Student: The target is an M67 family metallopeptidase from Cytobacillus: MNEIIKHCREDLPYEACGLLSGQHGRNEMMWKIRSTEKSPTSFAMDMKQVSAALSGMKKLSQTMTGMYHSHPSAPPLPSRDDIMNFHYPAAAYFIISFANRKTSVKCFKIIDHKAFQVKFEVIR

The starting design is a 94-residue minibinder: NYEEDKKKDKALLTDLENEKFILDLKLKKIKKKVERGKISKEEGIKQAKKEYKKAKKEMEKIGGKLALGESKKEYKKILQKAKDFFERIVREIQ

Computed backbone of the complex, before any changes:
């Protein structure tokens, strides 16, 4: 978790993003992904880095278990686009917010185009 | 045997999910380019069809390696979800 927050903080004032991988439903590793947008309100993952991360996960016998992105000024809630465009019900979706000069993290599952906030445990 | 086939099919299904994830990201990028006026609606649909055809061919190659009926059933679900998302993106561009 601290590495994810550090990445997101380093990219301020722009949104940052990345992937998570692991085994047995646990988020064990993070993979930083460059956003090809330099925007405080949107992000787009670099496809070369996505492909490299997925290949790296396979080499470690891990699967993608989640993803994250940051909100420099917005609350830690997923956008409508995030909800409508995600189809990975087994994956955890983390939003890191820096709104109100406070770092907050929330985790969601997106099932049938609905977001459900879930409790999360980070294993390092 | 059944356990070997189950293990191999699980890895193949992961490859399928990864192909769909990559396709979905590419389609979202194309839609954003159209929305921002960087490419026309017609060019956006053309690029989306090209990406979908490429990903579908790769997914069908992976699906053809599956041994178990339960895995083939899951493969068909993944392929249908990829088609549904592609069709949604095209409608939203139009």
């Amino acid at each position: 978790m601290n590495e994810i927050i550090k990445h997101c903080r380093e990219d301020l004032p722009y949104e940052a993003c990345g992937l998570l991988s692991g085994q047995h439903g646990r988020n064990e590793m993070m993979w930083k992904i460059r956003s090809t947008e330099k925007s405080p309100t949107s992000f787009a993952m670099d496809m070369k880095q996505v492909s490299a991360a997925l290949s790296g996960m396979k080499k470690l016998s891990q699967t993608m278990t989640g993803m994250y992105h940051s909100h420099p000024s917005a609350p830690p809630l997923p956008s409508r686009d995030d909800i409508m465009n995600f189809h990975y019900p087994a994956a955890a979706y983390f939003i890191i917010s820096f709104a109100n000069r406070k770092t907050s993290v929330k985790c969601f599952k997106i099932i049938d185009h609905k977001a459900f906030q879930v409790k999360f445990e980070v294993i390092r | 045997n059944y356990e070997e086939d189950k293990k191999k099919d699980k890895a193949l299904l992961t490859d399928l999910e990864n192909e769909k994830f990559i396709l979905d990201l590419k389609l979202k990028k194309i839609k954003k380019k159209v929305e921002r006026g960087k490419i026309s609606k017609e060019e956006g649909i053309k690029q989306a069809k090209k990406e979908y055809k490429k990903a579908k061919k790769e997914m069908e190659k992976i699906g053809g390696k599956l041994a178990l009926g339960e895995s083939k059933k899951e493969y068909k679900k993944i392929l249908q979800k990829a088609k549904d998302f592609f069709e949604r993106i095209v409608r939203e561009i139009q």

How does it sit?

Tutor: Mostly along its first helix. Binder F21 nestles among target L19, V50, M64, M67 and Y88, while binder I22 and L25 cover target M47. Salt bridges join binder D15 to target K58, and binder K32 and R36 to target E37. The third helix reaches target M84, N85 and H87. All structures and binding effects here are computed, not measured. Each round alters the template, the best design so far, and only improvements carry forward.

Student: Is the L25D, K29R variant likely to gain or lose affinity?

Tutor: Likely to lose a great deal. The binder cannot be placed reliably, so contacts offer no explanation. Burying a charge where L25 meets target M47 and V50 may be costly.

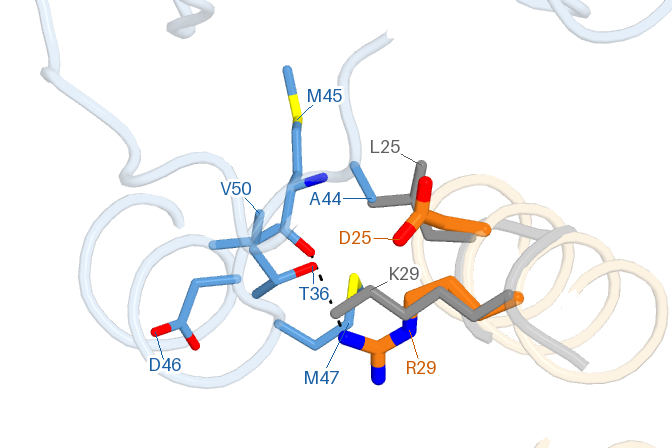
Binder K29R and L25D near target M45, M47 and V50, with old side chains gray, new ones orange and target residues blue. The close-ups each come from a single predicted structure, whose polar contacts are dashed; the text counts only contacts that most of the models share.

Student: Would D24F with K28R compromise the binder's hold?

Tutor: Unlikely; it would probably tighten greatly, and this becomes the template. D24 has no steady partner, whereas F24 rests against target H87. R28 keeps target N85 and adds a salt bridge to target D81 and a hydrogen bond to the target's F43 backbone. Both the ring and arginine's broad charged tip may contribute.

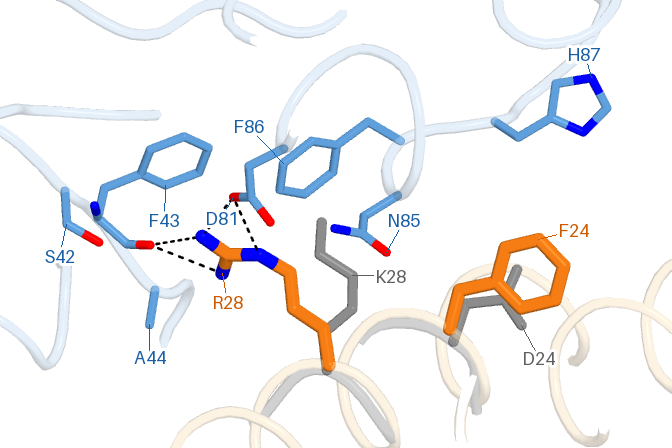
Binder K28R and D24F near target F43, D81 and H87.

Student: What affinity change is expected for F21L, K29Q, R36Q and R88E?

Tutor: A large predicted decrease. L21 loses target L19 and M67, Q36 loses the salt bridge to target E37, and E88 lets go of target M84 and N85. Any of these could matter.

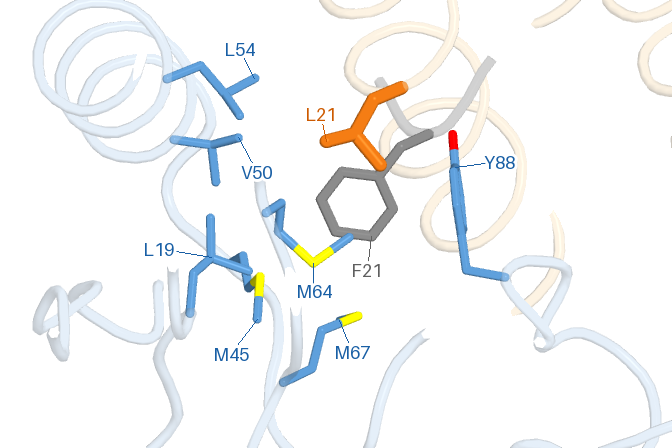
Binder F21L near target L19, M64, M67 and Y88.

Student: Should N18A with R88F gain or lose affinity?

Tutor: It is likely to lose heavily, and no dependable arrangement emerges. Neither new side chain can supply the old hydrogen bonds, from N18 to target Y88 and from R88 to target M84 and N85.

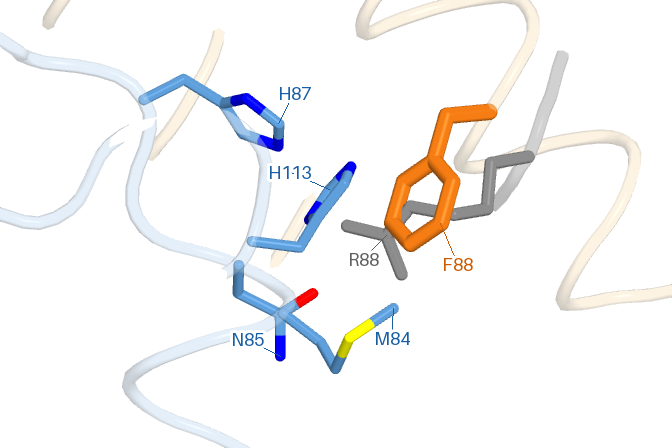
Binder R88F near target M84, N85 and H113.

Student: Would L25F with R28H compromise the hold?

Tutor: Yes, probably severely. F25 reaches target M45 and M67, but neighboring binder K29 loses its contacts, suggesting crowding. The shorter, mostly neutral H28 touches target D81 without arginine's salt bridge.

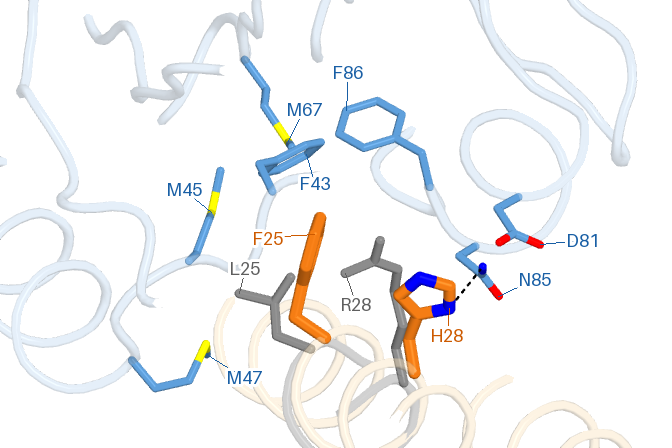
Binder R28H and L25F near target M45, M67 and D81.

Student: What change is expected from D15W, E17I, F24L and R28W?

Tutor: A large drop in predicted affinity. The tryptophans touch target K58 and D81 but cannot pair with their charges, and L24 only grazes target H87, where F24 rests.

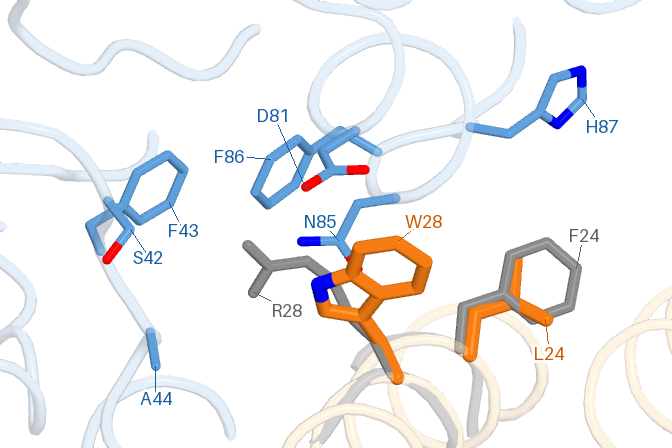
Binder R28W and F24L near target D81, N85 and H87.

Student: Is affinity likely to rise or fall with F21Y and F85Y?

Tutor: Likely to fall sharply, although Y85 adds a hydrogen bond to target N85. Y21 exchanges target M67 for F86; its hydroxyl may suit that greasy pocket poorly.

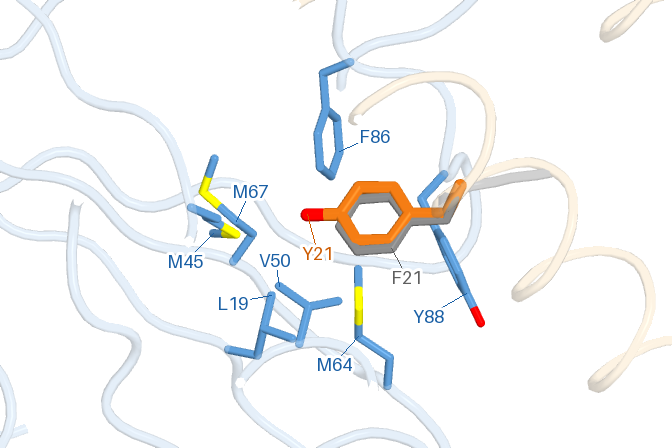
Binder F21Y near target L19, M67 and F86.

Student: Would D15E with L25F loosen the hold?

Tutor: Yes, probably by a lot. E15 preserves the salt bridge to target K58, so suspicion falls on F25. It reaches target F43, M45 and M67, but binder K29 again loses its bond to the target's M45 backbone.

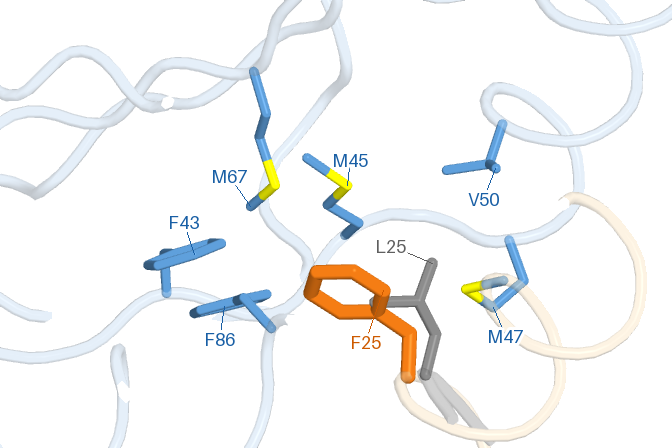
Binder L25F near target F43, M45 and M67.

Student: What is expected of E17Q, F24G, R28V and R88I?

Tutor: A large decrease in modelled affinity. G24 has no ring to lay on target H87, V28 cannot pair with target D81, and I88 forfeits the hydrogen bonds to target M84 and N85.

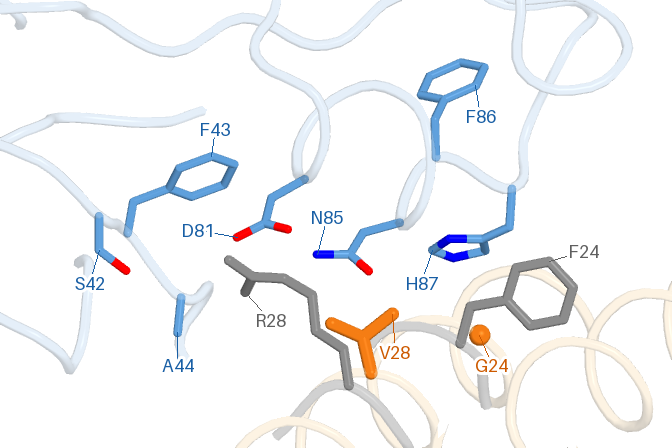
Binder R28V and F24G near target D81, N85 and H87.

Student: Does L25F with R88E stand to gain or lose affinity?

Tutor: It probably loses a great deal, with no trustworthy structure to explain why. Both replacements appear in earlier setbacks, but neither is tested alone.

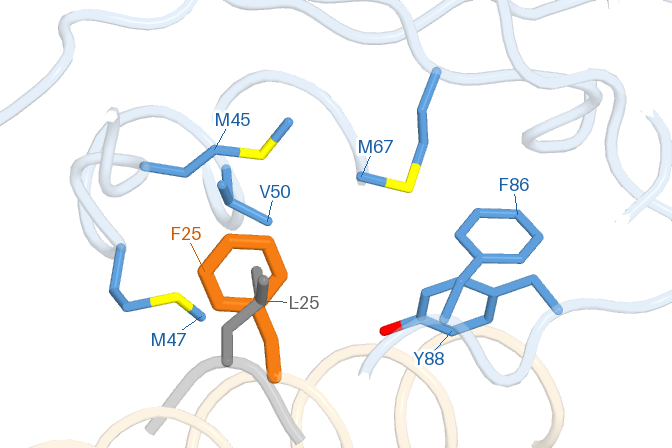
Binder L25F near target M45, M47 and V50.

Student: Would L25Q, K26R, K29I and K32R compromise the hold?

Tutor: Unlikely; it would probably tighten, and all four enter the template. Where K32 bonds to target S42, R32 bridges target E37 and D81 and bonds to the target's F43 backbone. Binder Q25, R26 and I29 all still touch target M47. The charge pairing plausibly helps, though this round cannot apportion credit.

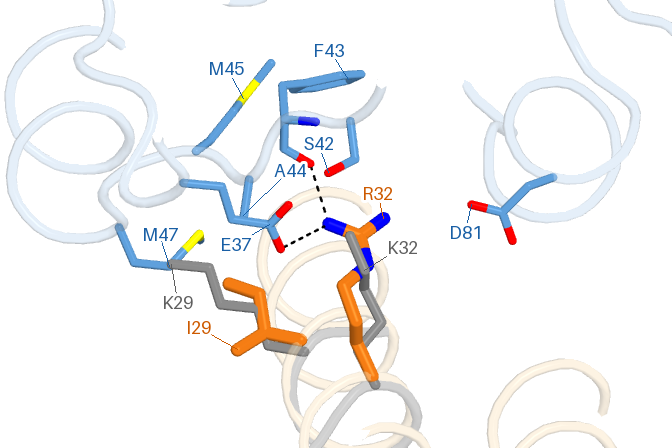
Binder K32R and K29I near target E37, M47 and D81.

Student: What affinity change is expected for E17V, F21L, R26K and F85Y?

Tutor: A steep predicted decrease, without a reliable placement to inspect. In the template, F21 also touches target M45, V50 and F86, and leucine may underfill that pocket.

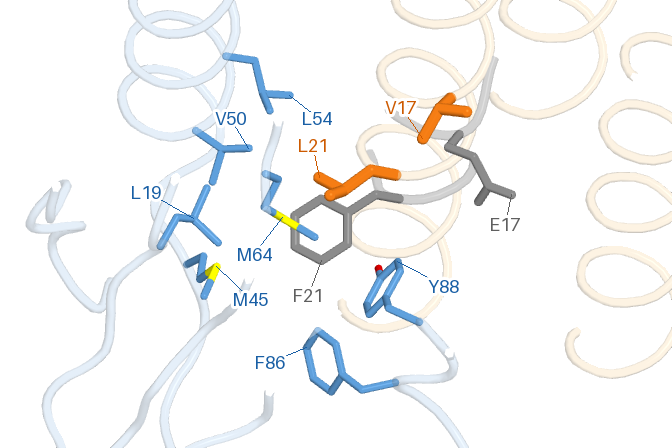
Binder F21L and E17V near target M64, F86 and Y88.

Student: Is N18W with F85R likely to gain or lose affinity?

Tutor: Likely to lose heavily. W18 keeps asparagine's partners and adds target M57, but binder F21 loses target V50 and Y88. R85 bonds to target N85, while binder R88 loses its bond to target M84 and sits near target R80, a like charge. The new bulk may disturb its neighbors.

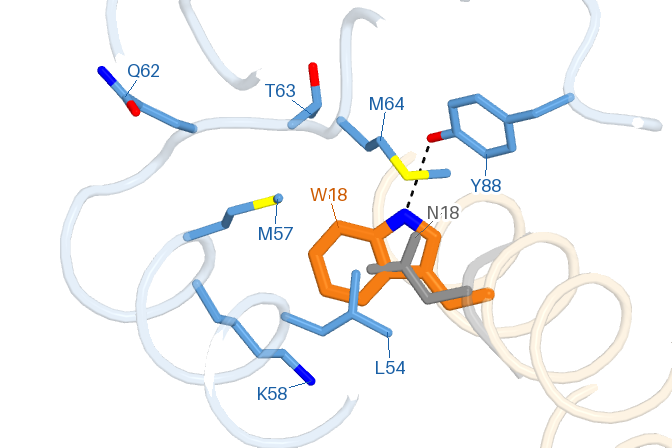
Binder N18W near target L54, M57 and Y88.

Student: Would E42K with F85N weaken the hold?

Tutor: Unlikely; it is predicted to tighten, making this the template. Binder position 42 has no steady target contact either way, and binder N85 merely brushes target M84. However, F24 now touches target N85, Q25 bonds to that residue's backbone, and R28 leans against target D81. Removing the ring may let them settle, though E42K could also act indirectly.

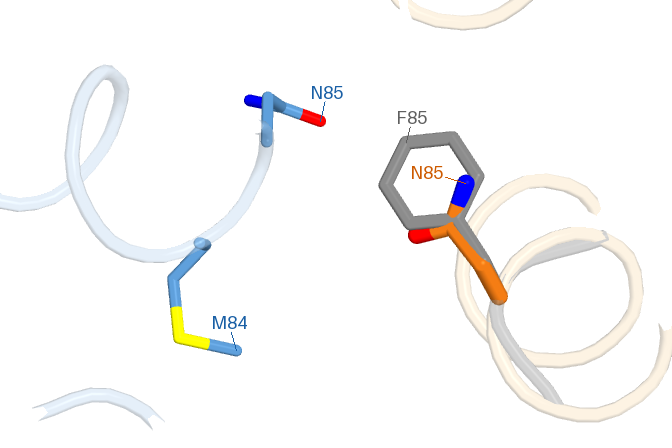
Binder F85N near target M84 and N85.

Student: What change is expected from E17F with K81R?

Tutor: A large decrease in predicted affinity. F17 adds target M64 and R81 pairs with target D112, but hydrogen bonds from binder N18 to target Y88 and binder K20 to the target's H87 side chain disappear. Those losses may outweigh the gains.

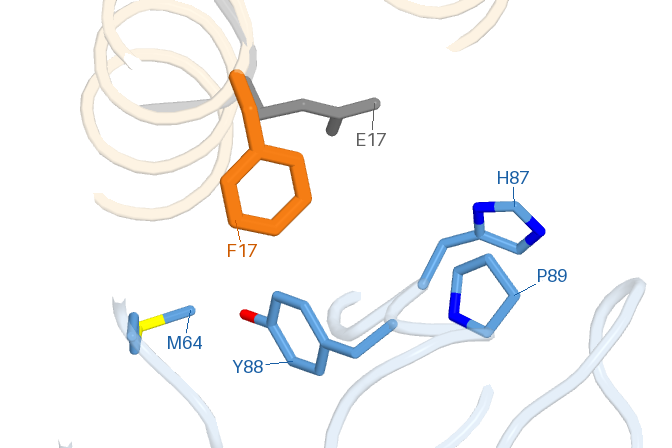
Binder E17F near target M64, H87 and Y88.

Student: Should F21Y, I22V, Q25L and K81R raise or lower affinity?

Tutor: They probably lower it greatly. Y21 retains only target M64 and Y88, V22 loses target L54, and L25 cannot bond to the target's N85 backbone. Binder R28 also parts from target D81.

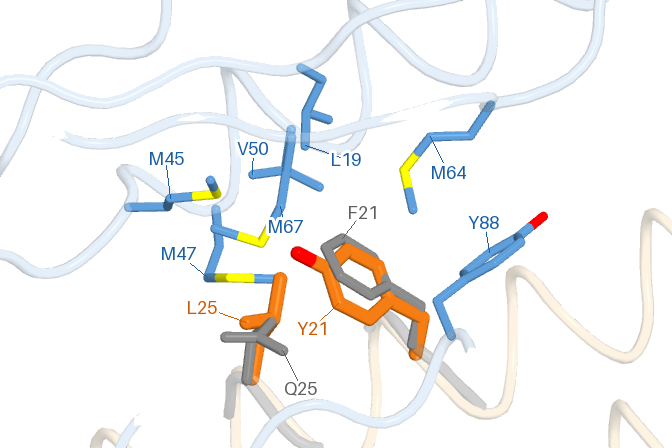
Binder F21Y and Q25L near target M47, M64 and Y88.

Student: Would E17A with Q25W compromise the hold?

Tutor: Yes, probably severely. A17 still touches target Y88. W25 spreads onto target F43 and M67 but gives up glutamine's backbone bond to target N85, and binder R28 loses target D82. As with phenylalanine, a ring here may be too bulky.

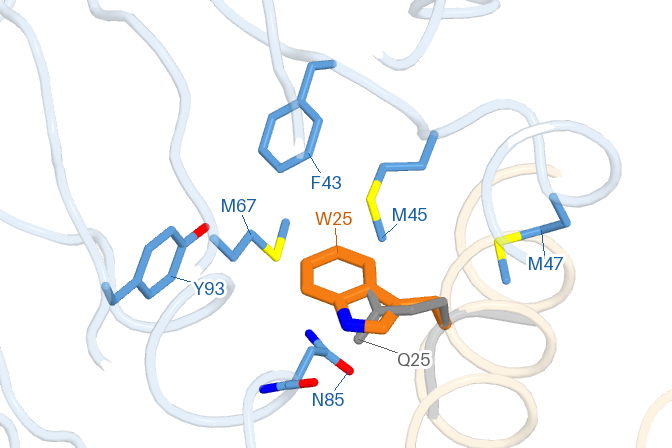
Binder Q25W near target F43, M67 and N85.

Student: What affinity change is expected for R28L with R32K?

Tutor: A large predicted decrease. L28 loses the salt bridges to target D81 and D82, and K32 keeps target E37 but not D81. That acidic patch seems to need its positive partners.

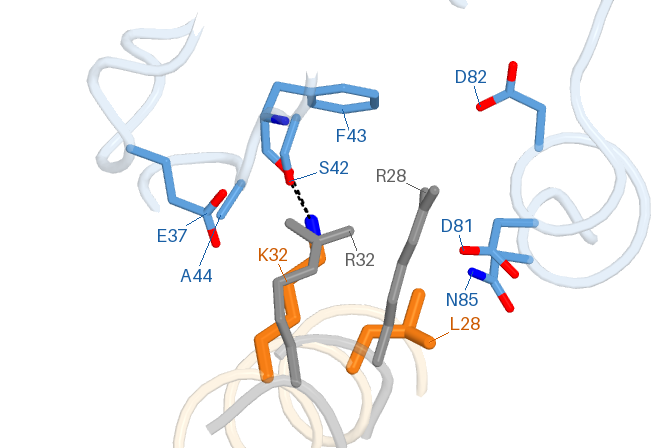
Binder R32K and R28L near target E37, D81 and D82.

Student: Is K20M with N85I likely to gain or lose affinity?

Tutor: Likely to lose a lot. M20 touches target H87 but lacks lysine's hydrogen bonds to its backbone and side chain, which may be the cost. Binder I85 finds no steady partner.

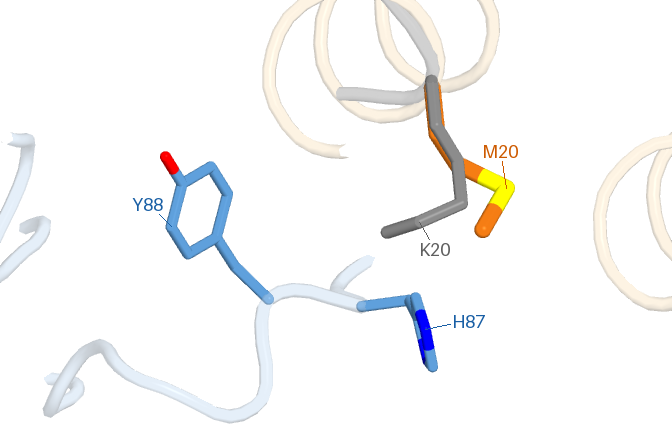
Binder K20M near target H87 and Y88.

Student: Which design comes out best?

Tutor: The template carrying D24F, L25Q, K26R, K28R, K29I, K32R, E42K and F85N. It is predicted to bind far better than the start, with a confidently modelled interface: NYEEDKKKDKALLTDLENEKFILFQRLRIIKRKVERGKISKKEGIKQAKKEYKKAKKEMEKIGGKLALGESKKEYKKILQKAKDNFERIVREIQ

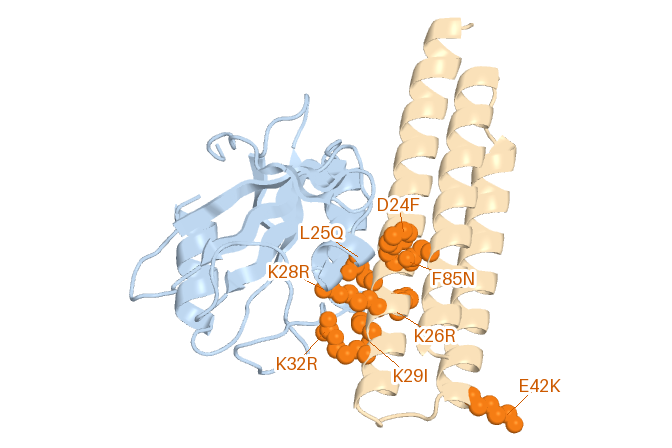
The final complex, with the target pale blue, the binder pale orange and side chains that differ from the start as orange spheres.

Student: So what does this target want from a binder?

Tutor: Replacements always come in groups here, so individual preferences are inferences. The predictions favor phenylalanine at binder position 21, filling the hydrophobic pocket around target L19, M64 and M67, with binder I22 alongside and F24 against target H87. They favor arginines at binder positions 28 and 32, facing acidic target E37, D81 and D82.

Around these, they favor keeping the salt bridges of binder D15 and R36, and hydrogen bonds from binder N18, K20, Q25 and R88 to the target stretch from M84 to Y88. Binder position 85 does best with small, polar asparagine.

They disfavor designs with leucine or tyrosine at binder position 21, aspartate or a large ring at 25, or no arginine at 28 or 88. Extra contact from a bigger side chain is not expected to help when it costs neighboring hydrogen bonds or salt bridges.